Mutational analysis of a minibinder against a Nocardioides bruguierae protein

The target is a pyridoxamine 5'-phosphate oxidase family protein from Nocardioides bruguierae.

Target sequence: MRSTHACHQLDDAQCWAVLLEHDHGLTTLPGTTGTGTAVVPVGYAPLAPGVLAVRCPDPDLADGARLGARVTLELSGAGRSSSWTVLVSGVLRELEPDETGRWSDDVPSRGPVVTLHVDAVGGCEALLAQRGHEVLRPAS

Starting minibinder sequence: MSFEEELKELGEEIDEEVKEKGDFFDVMISKRKKVLRLAKEILQDPENKEKAQKVMKKHPGLQYYMETTLEILESQ

Structure prediction before any mutation:
């Protein structure tokens, strides 16, 4: 049987469904020494439509939020028969106390939580171990 | 366990974890799957929405997280 279909693009709703079902990814961050872009693991949670709360121990995250850095958050995984990737592009901002502040004001914050204001999502799903060749196409 | 009982239990778990940890972000991560599942059950059955509002009034953390999740799901 001839099958060349290794990848299909995910639409925005599918990407958000994946985002809601997971809680960790890898994000780009500007380096503190100016040596280029680092990629670091982060935790995230949905805060509002198009907005994610993001946290990691790396202080460059808070620095990025203070500077309004543009970042890409990547999620990926594999199931029994497929792999998938979701990319999220947006701008970091500092957490605004009045948006989540009722909760933050009543409960001490434990670390640098920032917000990611999403302006684009994209993703793809690829079949595993089924082809003589693989075609991976990121969502456009 | 009924939808109302499960939702009440989740509200109590959130209240307890927030009090214990003092960090709502960790709660949002640790309870994500339950909140997401129950949010979908609310969207699937209008009777669940009415029941959920009654429970959520007693649990502000649950109310915030559930309403946020519903808003995101409905914006899809």
């Amino acid at each position: 049987m001839r099958s060349t279909h290794a990848c299909h693009q995910l639409d925005d709703a599918q990407c958000w469904a994946v985002l809601l079902e997971h809680d960790h990814g890898l994000t780009t961050l500007p380096g503190t020494t100016g040596t280029g872009t680092a990629v670091v693991p982060v935790g995230y949670a949905p805060l509002a439509p198009g907005v994610l709360a993001v946290r990691c121990p790396d202080p460059d995250l808070a620095d990025g939020a203070r500077l309004g850095a543009r970042v890409t958050l990547e999620l990926s995984g594999a199931g029994r028969s497929s792999s998938w990737t979701v990319l999220v592009s947006g701008v970091l901002r500092e957490l605004e106390p009045d948006e989540t502040g009722r909760w933050s004001d009543d409960v001490p914050s434990r670390g640098p939580v920032v917000t990611l204001h999403v302006d684009a999502v994209g993703g793809c799903e690829a079949l595993l171990a089924q082809r003589g060749h693989e075609v991976l196409r990121p969502a456009s | 366990m009924s939808f109302e009982e499960e939702l009440k239990e989740l509200g109590e778990e959130i209240d307890e974890e927030v009090k214990e940890k003092g960090d709502f972000f960790d709660v949002m991560i640790s309870k994500r799957k339950k909140v997401l599942r129950l949010a979908k059950e609310i969207l699937q059955d209008p009777e669940n929405k009415e029941k959920a509002q009654k429970v959520m009034k007693k649990h502000p953390g649950l109310q915030y997280y559930m309403e946020t999740t519903l808003e995101i799901l409905e914006s899809q």

All structures and outcomes here are computed predictions, and none has been tested experimentally.

Step 1. Tyr64Leu, in binder helix 4, underperforms the starting design in silico, so the start remains the baseline, the best design so far. Tyr64 only grazes target Leu47 and Trp103, whereas the leucine rests against target Arg102 and Trp103. This new packing does not explain the decline, although the loss of the aromatic ring or its hydroxyl may matter.

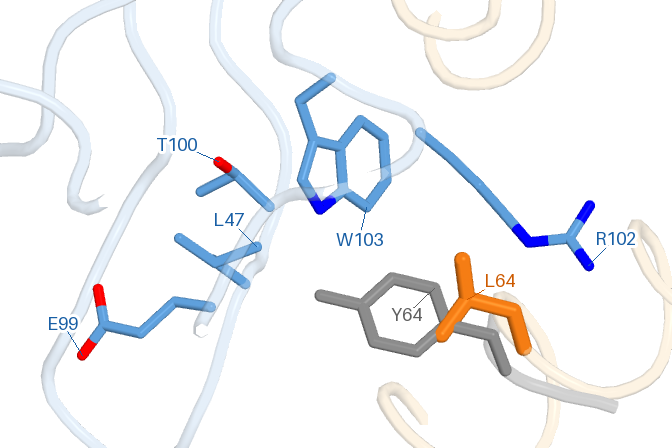
Tyr64Leu, with the old side chain in gray, the new one in orange, and target residues including Leu47, Arg102 and Trp103 in blue. Only one of the repeated predictions is pictured each time, with dashes for its possible hydrogen bonds; the text follows the consensus of the predictions, so the two can differ.

Step 2. Ile29Leu in helix 2 and Ile72Leu in helix 4 are together strongly disfavored by the calculation, and neither is kept. In the baseline, binder Ile29 lies against target Asp23, and binder Ile72 against target Leu20, Pro46, Ala48 and Pro49. The variant cannot be placed reliably on the target. Leucine preserves hydrophobicity but moves the side-chain branch, suggesting that shape matters at one or both positions.

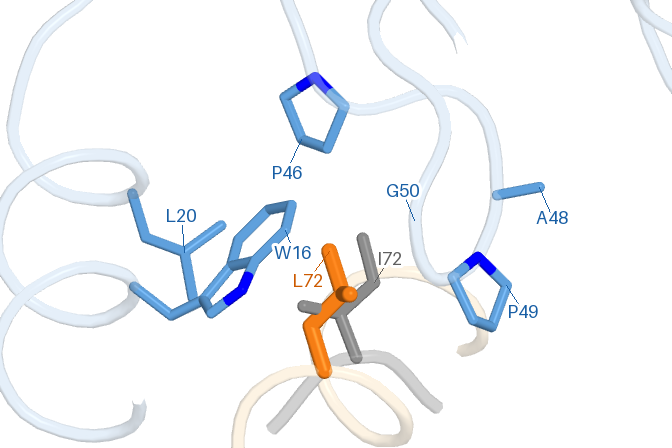
Ile72Leu, with target residues including Leu20, Pro46, Ala48 and Pro49.

Step 3. Ile72Thr is far inferior to the baseline by the score and is discarded. The isoleucine covers a nonpolar target patch around Leu20 and Pro46, while the threonine variant has no dependable binding mode. Threonine is also beta-branched, but it is shorter and carries a hydroxyl, so it probably covers this patch poorly.

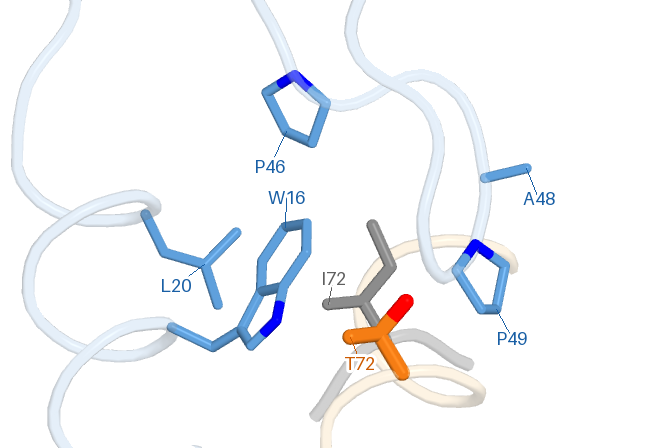
Ile72Thr overlaid on the baseline pose, with target Trp16, Leu20, Pro46, Ala48 and Pro49.

Step 4. With Phe25Met, in helix 2, the modelled interaction gets much weaker, and the baseline stands. Phe25 lies across Gly43, Tyr44, Ala53, Val54 and Arg55 in the target's strands and also reaches target Val113. With methionine, the binder's position becomes uncertain. A flexible chain is probably a poor substitute for a broad, rigid ring on this surface.

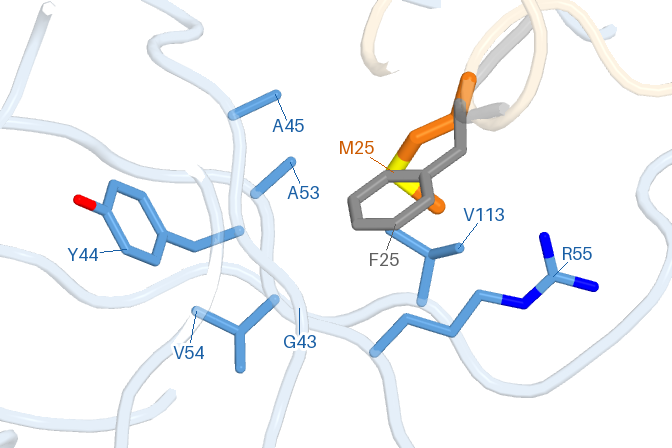
Phe25Met overlaid on the baseline pose, among target residues including Gly43, Tyr44, Ala53 and Arg55.

Step 5. Ile72Tyr is predicted to destabilize the complex greatly and is not retained. The packing of isoleucine against target Leu20, Pro46, Ala48 and Pro49 gives way to an unresolved binding mode. Since a larger side chain fares badly, as the smaller threonine does, the patch appears to select for a nonpolar group of about isoleucine's size.

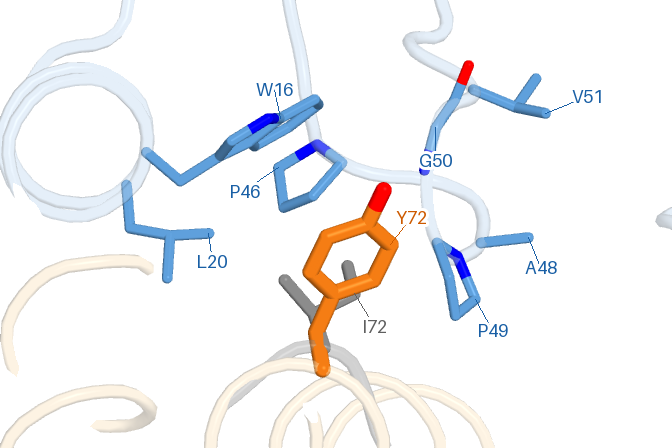
Ile72Tyr superimposed on the baseline pose, near target Trp16, Leu20, Pro46 and Pro49.

Step 6. Asp23Trp, in the loop before helix 2, and Gln76Met, at the C-terminus, together underperform by a wide margin in silico and are dropped. In the baseline, binder Asp23 forms salt bridges with target Arg55 and Arg110, and binder Gln76 touches target Trp16. No trustworthy arrangement emerges for the variant. Replacing a small acid with a bulky ring is a plausible cause, but the effects of the mutations cannot be separated.

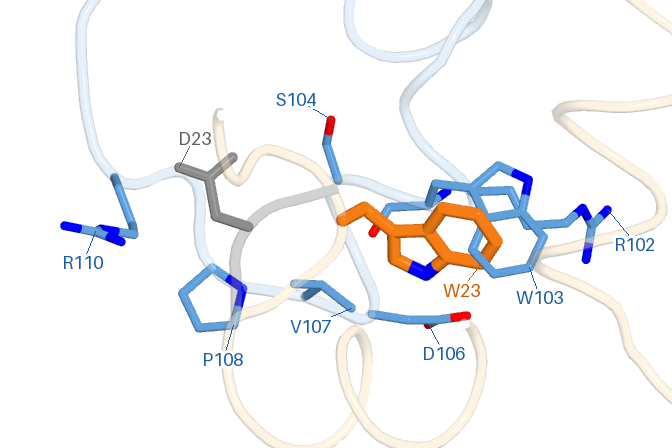
Asp23Trp overlaid on the baseline pose, near target Arg102, Trp103, Pro108 and Arg110.

Step 7. Leu73His, near the end of helix 4, is strongly disfavored by the calculation, and leucine stays. Leu73 makes a hydrophobic contact with target Leu20, whereas the histidine variant cannot be positioned with confidence. The polar imidazole is presumably a poor partner for an aliphatic side chain.

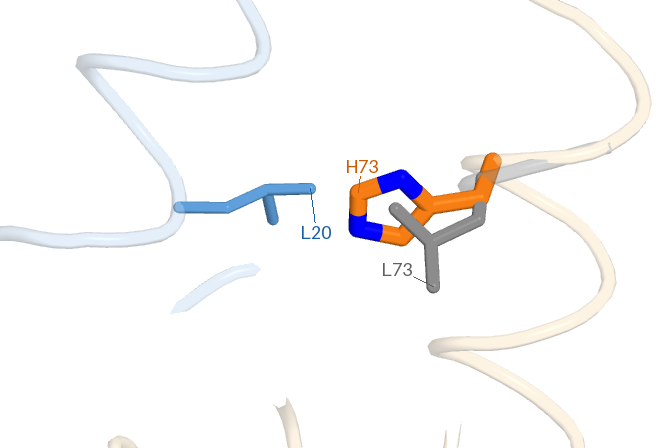
Leu73His superimposed on the baseline pose, beside target Leu20.

Step 8. Thr68Tyr, in helix 4, makes the modelled interaction much weaker and is rejected. Thr68 sits against target Leu47, and the variant's placement is too uncertain to assign new contacts. One possible explanation is that the helix lies too close to the target strand here to admit an aromatic ring.

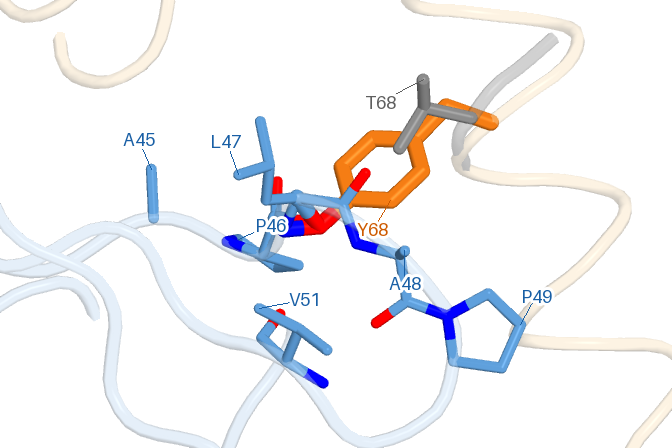
Thr68Tyr, with target residues including Pro46, Leu47, Ala48 and Pro49.

Step 9. Asp26Asn, in helix 2, is far inferior by the score, leaving the baseline unchanged. Binder Asp26 pairs with the positive charges of target Arg55 and Arg110, and without it no reliable complex is predicted. Asparagine has nearly the same size but is neutral, which points to the charge as the important property.

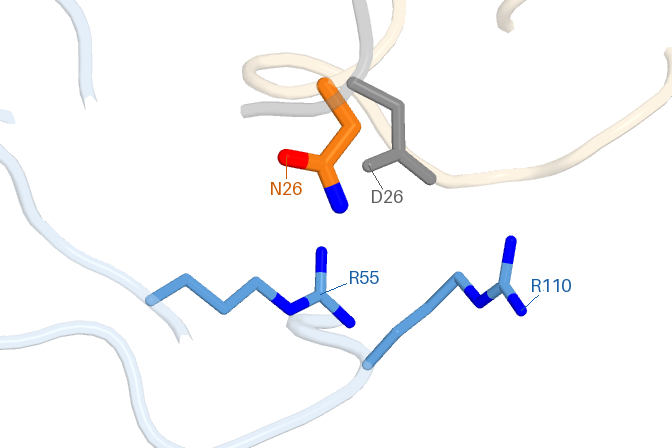
Asp26Asn overlaid on the baseline pose, with target Arg55 and Arg110.

Step 10. Asp23Asn is predicted to destabilize the complex severely and is set aside. The amide cannot reproduce the salt bridges from binder Asp23 to target Arg55 and Arg110, and the binder has no well-defined position. This single mutation shows that the loop position is sensitive on its own, probably in part because of its charge.

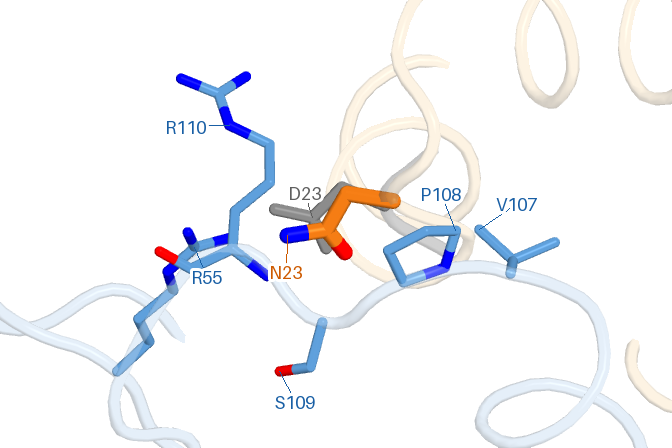
Asp23Asn superimposed on the baseline pose, near target Arg55, Pro108 and Arg110.

Step 11. Asp23Glu underperforms heavily in silico, so aspartate is retained. The glutamate keeps the salt bridges to target Arg55 and Arg110. Elsewhere, binder Thr68 gains contact with target Pro46, and binder Ile72 with target Trp16. These contacts do not account for the result. Taken with step 10, it suggests that binder position 23 needs the short reach of aspartate as well as its charge.

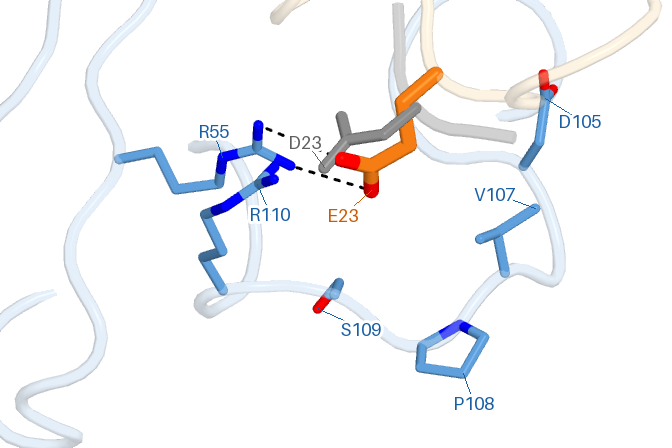
Asp23Glu, with target residues including Arg55, Asp105 and Arg110.

Step 12. Gly61Asp, in helix 4, outperforms the baseline in silico and replaces it. Glycine makes no consistent contact, whereas the aspartate forms a salt bridge with target Arg102. Binder Tyr64 also gains hydrogen bonds to target Trp103 and the backbone of target Leu47. These additions apparently outweigh the loss of packing between binder Arg32 and target Pro46, and a new approach of binder Asp23 to the like-charged target Asp105.

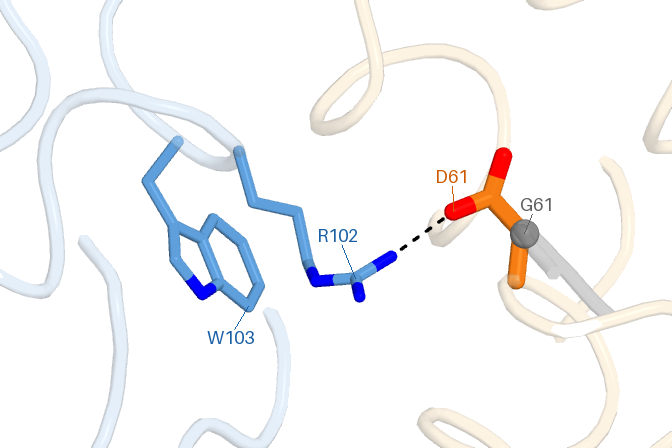
Gly61Asp, with target Arg102 and Trp103.

Step 13. Tyr64Ser and Tyr65Phe, neighbors in helix 4, are jointly disfavored by the calculation and are not adopted. Tyr64 lies against target Arg102 and Trp103 and makes the hydrogen bonds gained in step 12, while serine merely brushes Arg102. Phe65 touches target Pro46 as Tyr65 does, and binder Arg32 regains contact with that proline. The contacts implicate position 64, though this step does not isolate it.

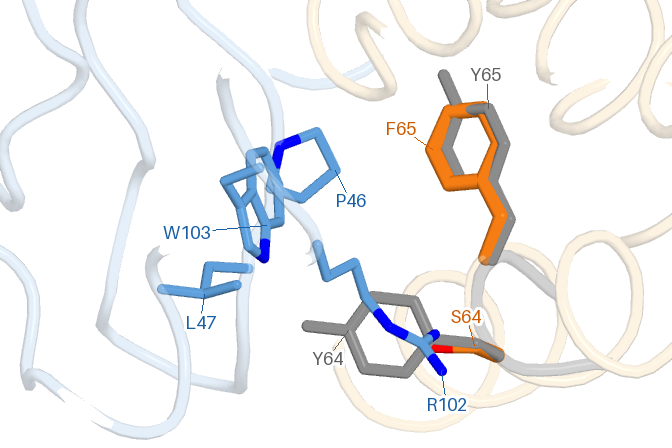
Tyr64Ser and Tyr65Phe, with target Pro46, Leu47, Arg102 and Trp103.

Step 14. With Phe24Asp, in helix 2, the modelled interaction gets weaker, and phenylalanine stays. The ring contacts target Arg102 and Trp103, whereas the aspartate touches only Arg102 and forms no salt bridge. Binder Tyr64 loses its hydrogen bond to the target Leu47 backbone, and binder Thr68 leaves target Pro46. Binder Arg32 and Ser75 pick up target Pro46 and Pro49, respectively, but this seems not to offset these losses.

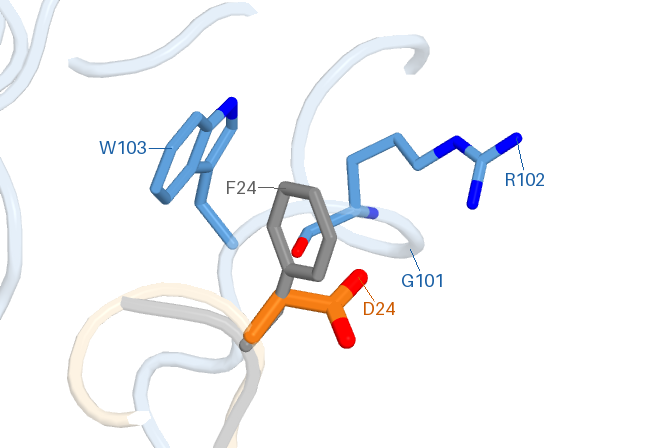
Phe24Asp, with target Gly101, Arg102 and Trp103.

Step 15. Tyr65Ile is superior by the score and joins Gly61Asp in the baseline. Tyr65 touches target Pro46, but the isoleucine has no persistent contact with the target. Binder Thr68 also loses target Leu47, and binder Ile72 loses target Ala48 and Pro49. The contacts therefore do not explain the gain, which might arise from packing within the binder.

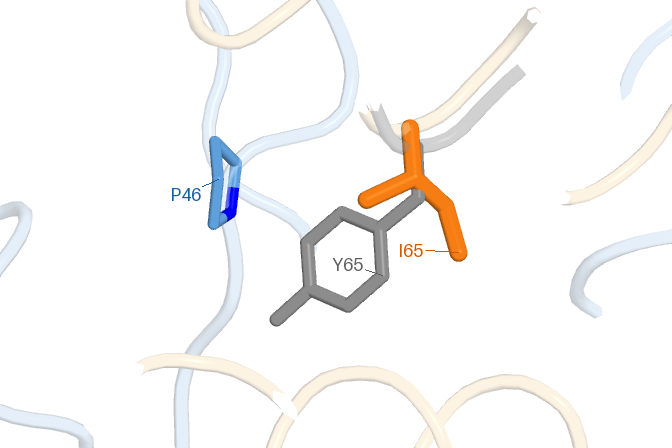
Tyr65Ile, beside target Pro46.

Step 16. Thr68Val and Gln76Asn together are predicted to stabilize the complex, and both enter the baseline. Valine keeps the threonine's current contacts with target Pro46 and Ala48 and adds Leu47. Asn76, like the glutamine, lies against target Ala13 and Trp16. Exchanging a hydroxyl for a methyl plausibly suits the nonpolar surface facing position 68 without the bulk of tyrosine, but neither mutation can be credited alone.

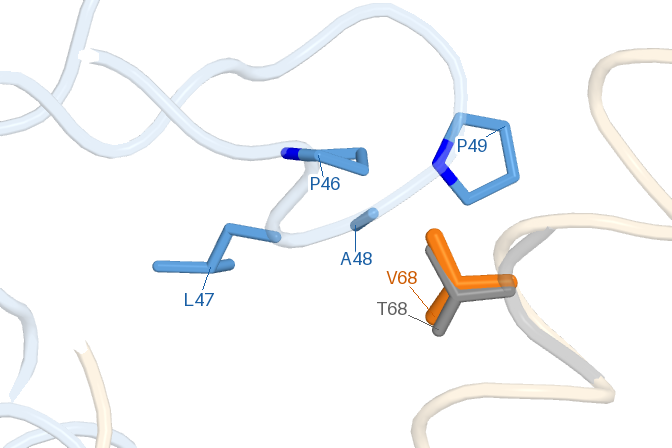
Thr68Val, with target Pro46, Leu47, Ala48 and Pro49.

Step 17. Arg32Phe, in helix 2, is strongly disfavored by the calculation and is discarded. In the baseline, Arg32 runs along target Glu21, His22 and Asp23, hydrogen bonding to the Glu21 backbone and forming a salt bridge with target Asp23. The variant has no reliable docked position. Phenylalanine offers neither a positive charge nor a hydrogen-bond donor, which likely makes it unsuitable for this acidic stretch.

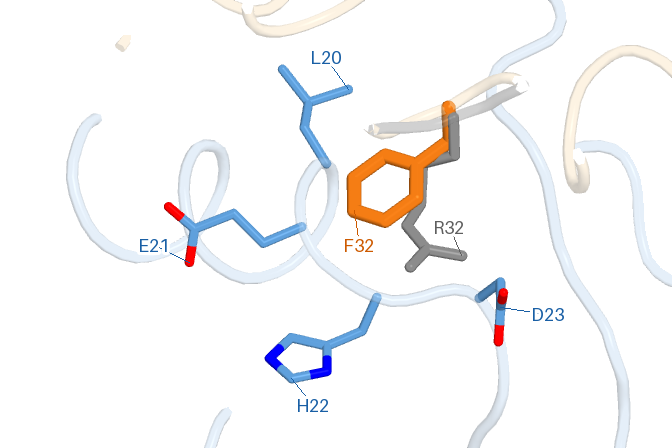
Arg32Phe overlaid on the baseline pose, with target Leu20, Glu21, His22 and Asp23.

Step 18. Phe25Val combined with Arg32Val is far inferior by the score, and the baseline holds. The variant lacks the ring that covers the target strands and now reaches target Trp103, as well as the charge that pairs with target Asp23. Its binding mode is undetermined. Either loss could suffice, given steps 4 and 17.

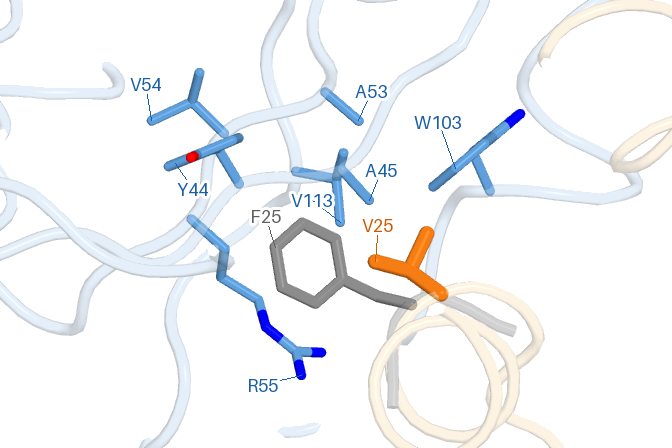
Phe25Val superimposed on the baseline pose, near target Tyr44, Ala53, Arg55 and Trp103.

Step 19. Leu36Gln, in helix 2, underperforms in silico and is not carried forward. Leucine rests against target Leu20 and Glu21. Glutamine keeps the Leu20 contact and hydrogen bonds to the backbone of target Ala17, but loses Glu21. The new bond may not repay the cost of removing water from an amide beside a hydrophobic residue.

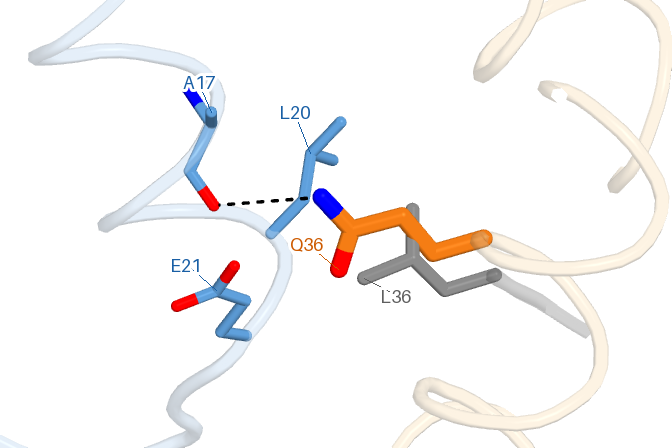
Leu36Gln, with target Ala17, Leu20 and Glu21.

The best design overall comes from step 16 and carries Gly61Asp, Tyr65Ile, Thr68Val and Gln76Asn. It is far superior to the start by the score, and its interface is predicted with confidence.

Final sequence: MSFEEELKELGEEIDEEVKEKGDFFDVMISKRKKVLRLAKEILQDPENKEKAQKVMKKHPDLQYIMEVTLEILESN

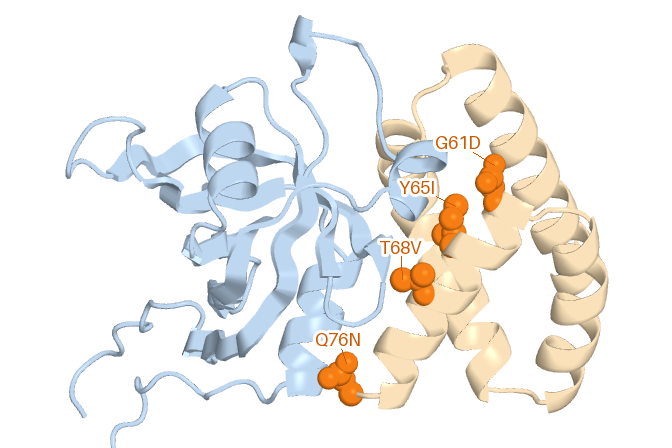
The final complex, with the target in pale blue, the binder in pale orange, and side chains that differ from the start as orange spheres.

In and just before binder helix 2, the predictions favor matched charges alongside aromatic packing. Aspartates at binder positions 23 and 26 pair with target Arg55 and Arg110, and an arginine at 32 engages the target stretch from Glu21 to Asp23. Phenylalanine is preferred at 25, over the target strands, and at 24, against target Arg102 and Trp103. Position 36 favors leucine over glutamine beside target Leu20.

Along helix 4, the predictions favor an aspartate at 61 for target Arg102, and a tyrosine at 64 that can both pack and hydrogen bond around target Trp103. Aliphatic side chains suit the nonpolar surface, with binder Ile72 and Leu73 against target Leu20, and binder Val68, tested only together with Asn76, against target Pro46 to Ala48. Isoleucine is preferred to tyrosine at 65 despite lacking a lasting target contact.

The calculations argue against neutralizing binder positions 23, 26 or 32, lengthening the acid at 23, or removing the rings at 24, 25 or 64. They also disfavor bulky tyrosine at 68 or 72 and polar side chains at 36, 72 or 73.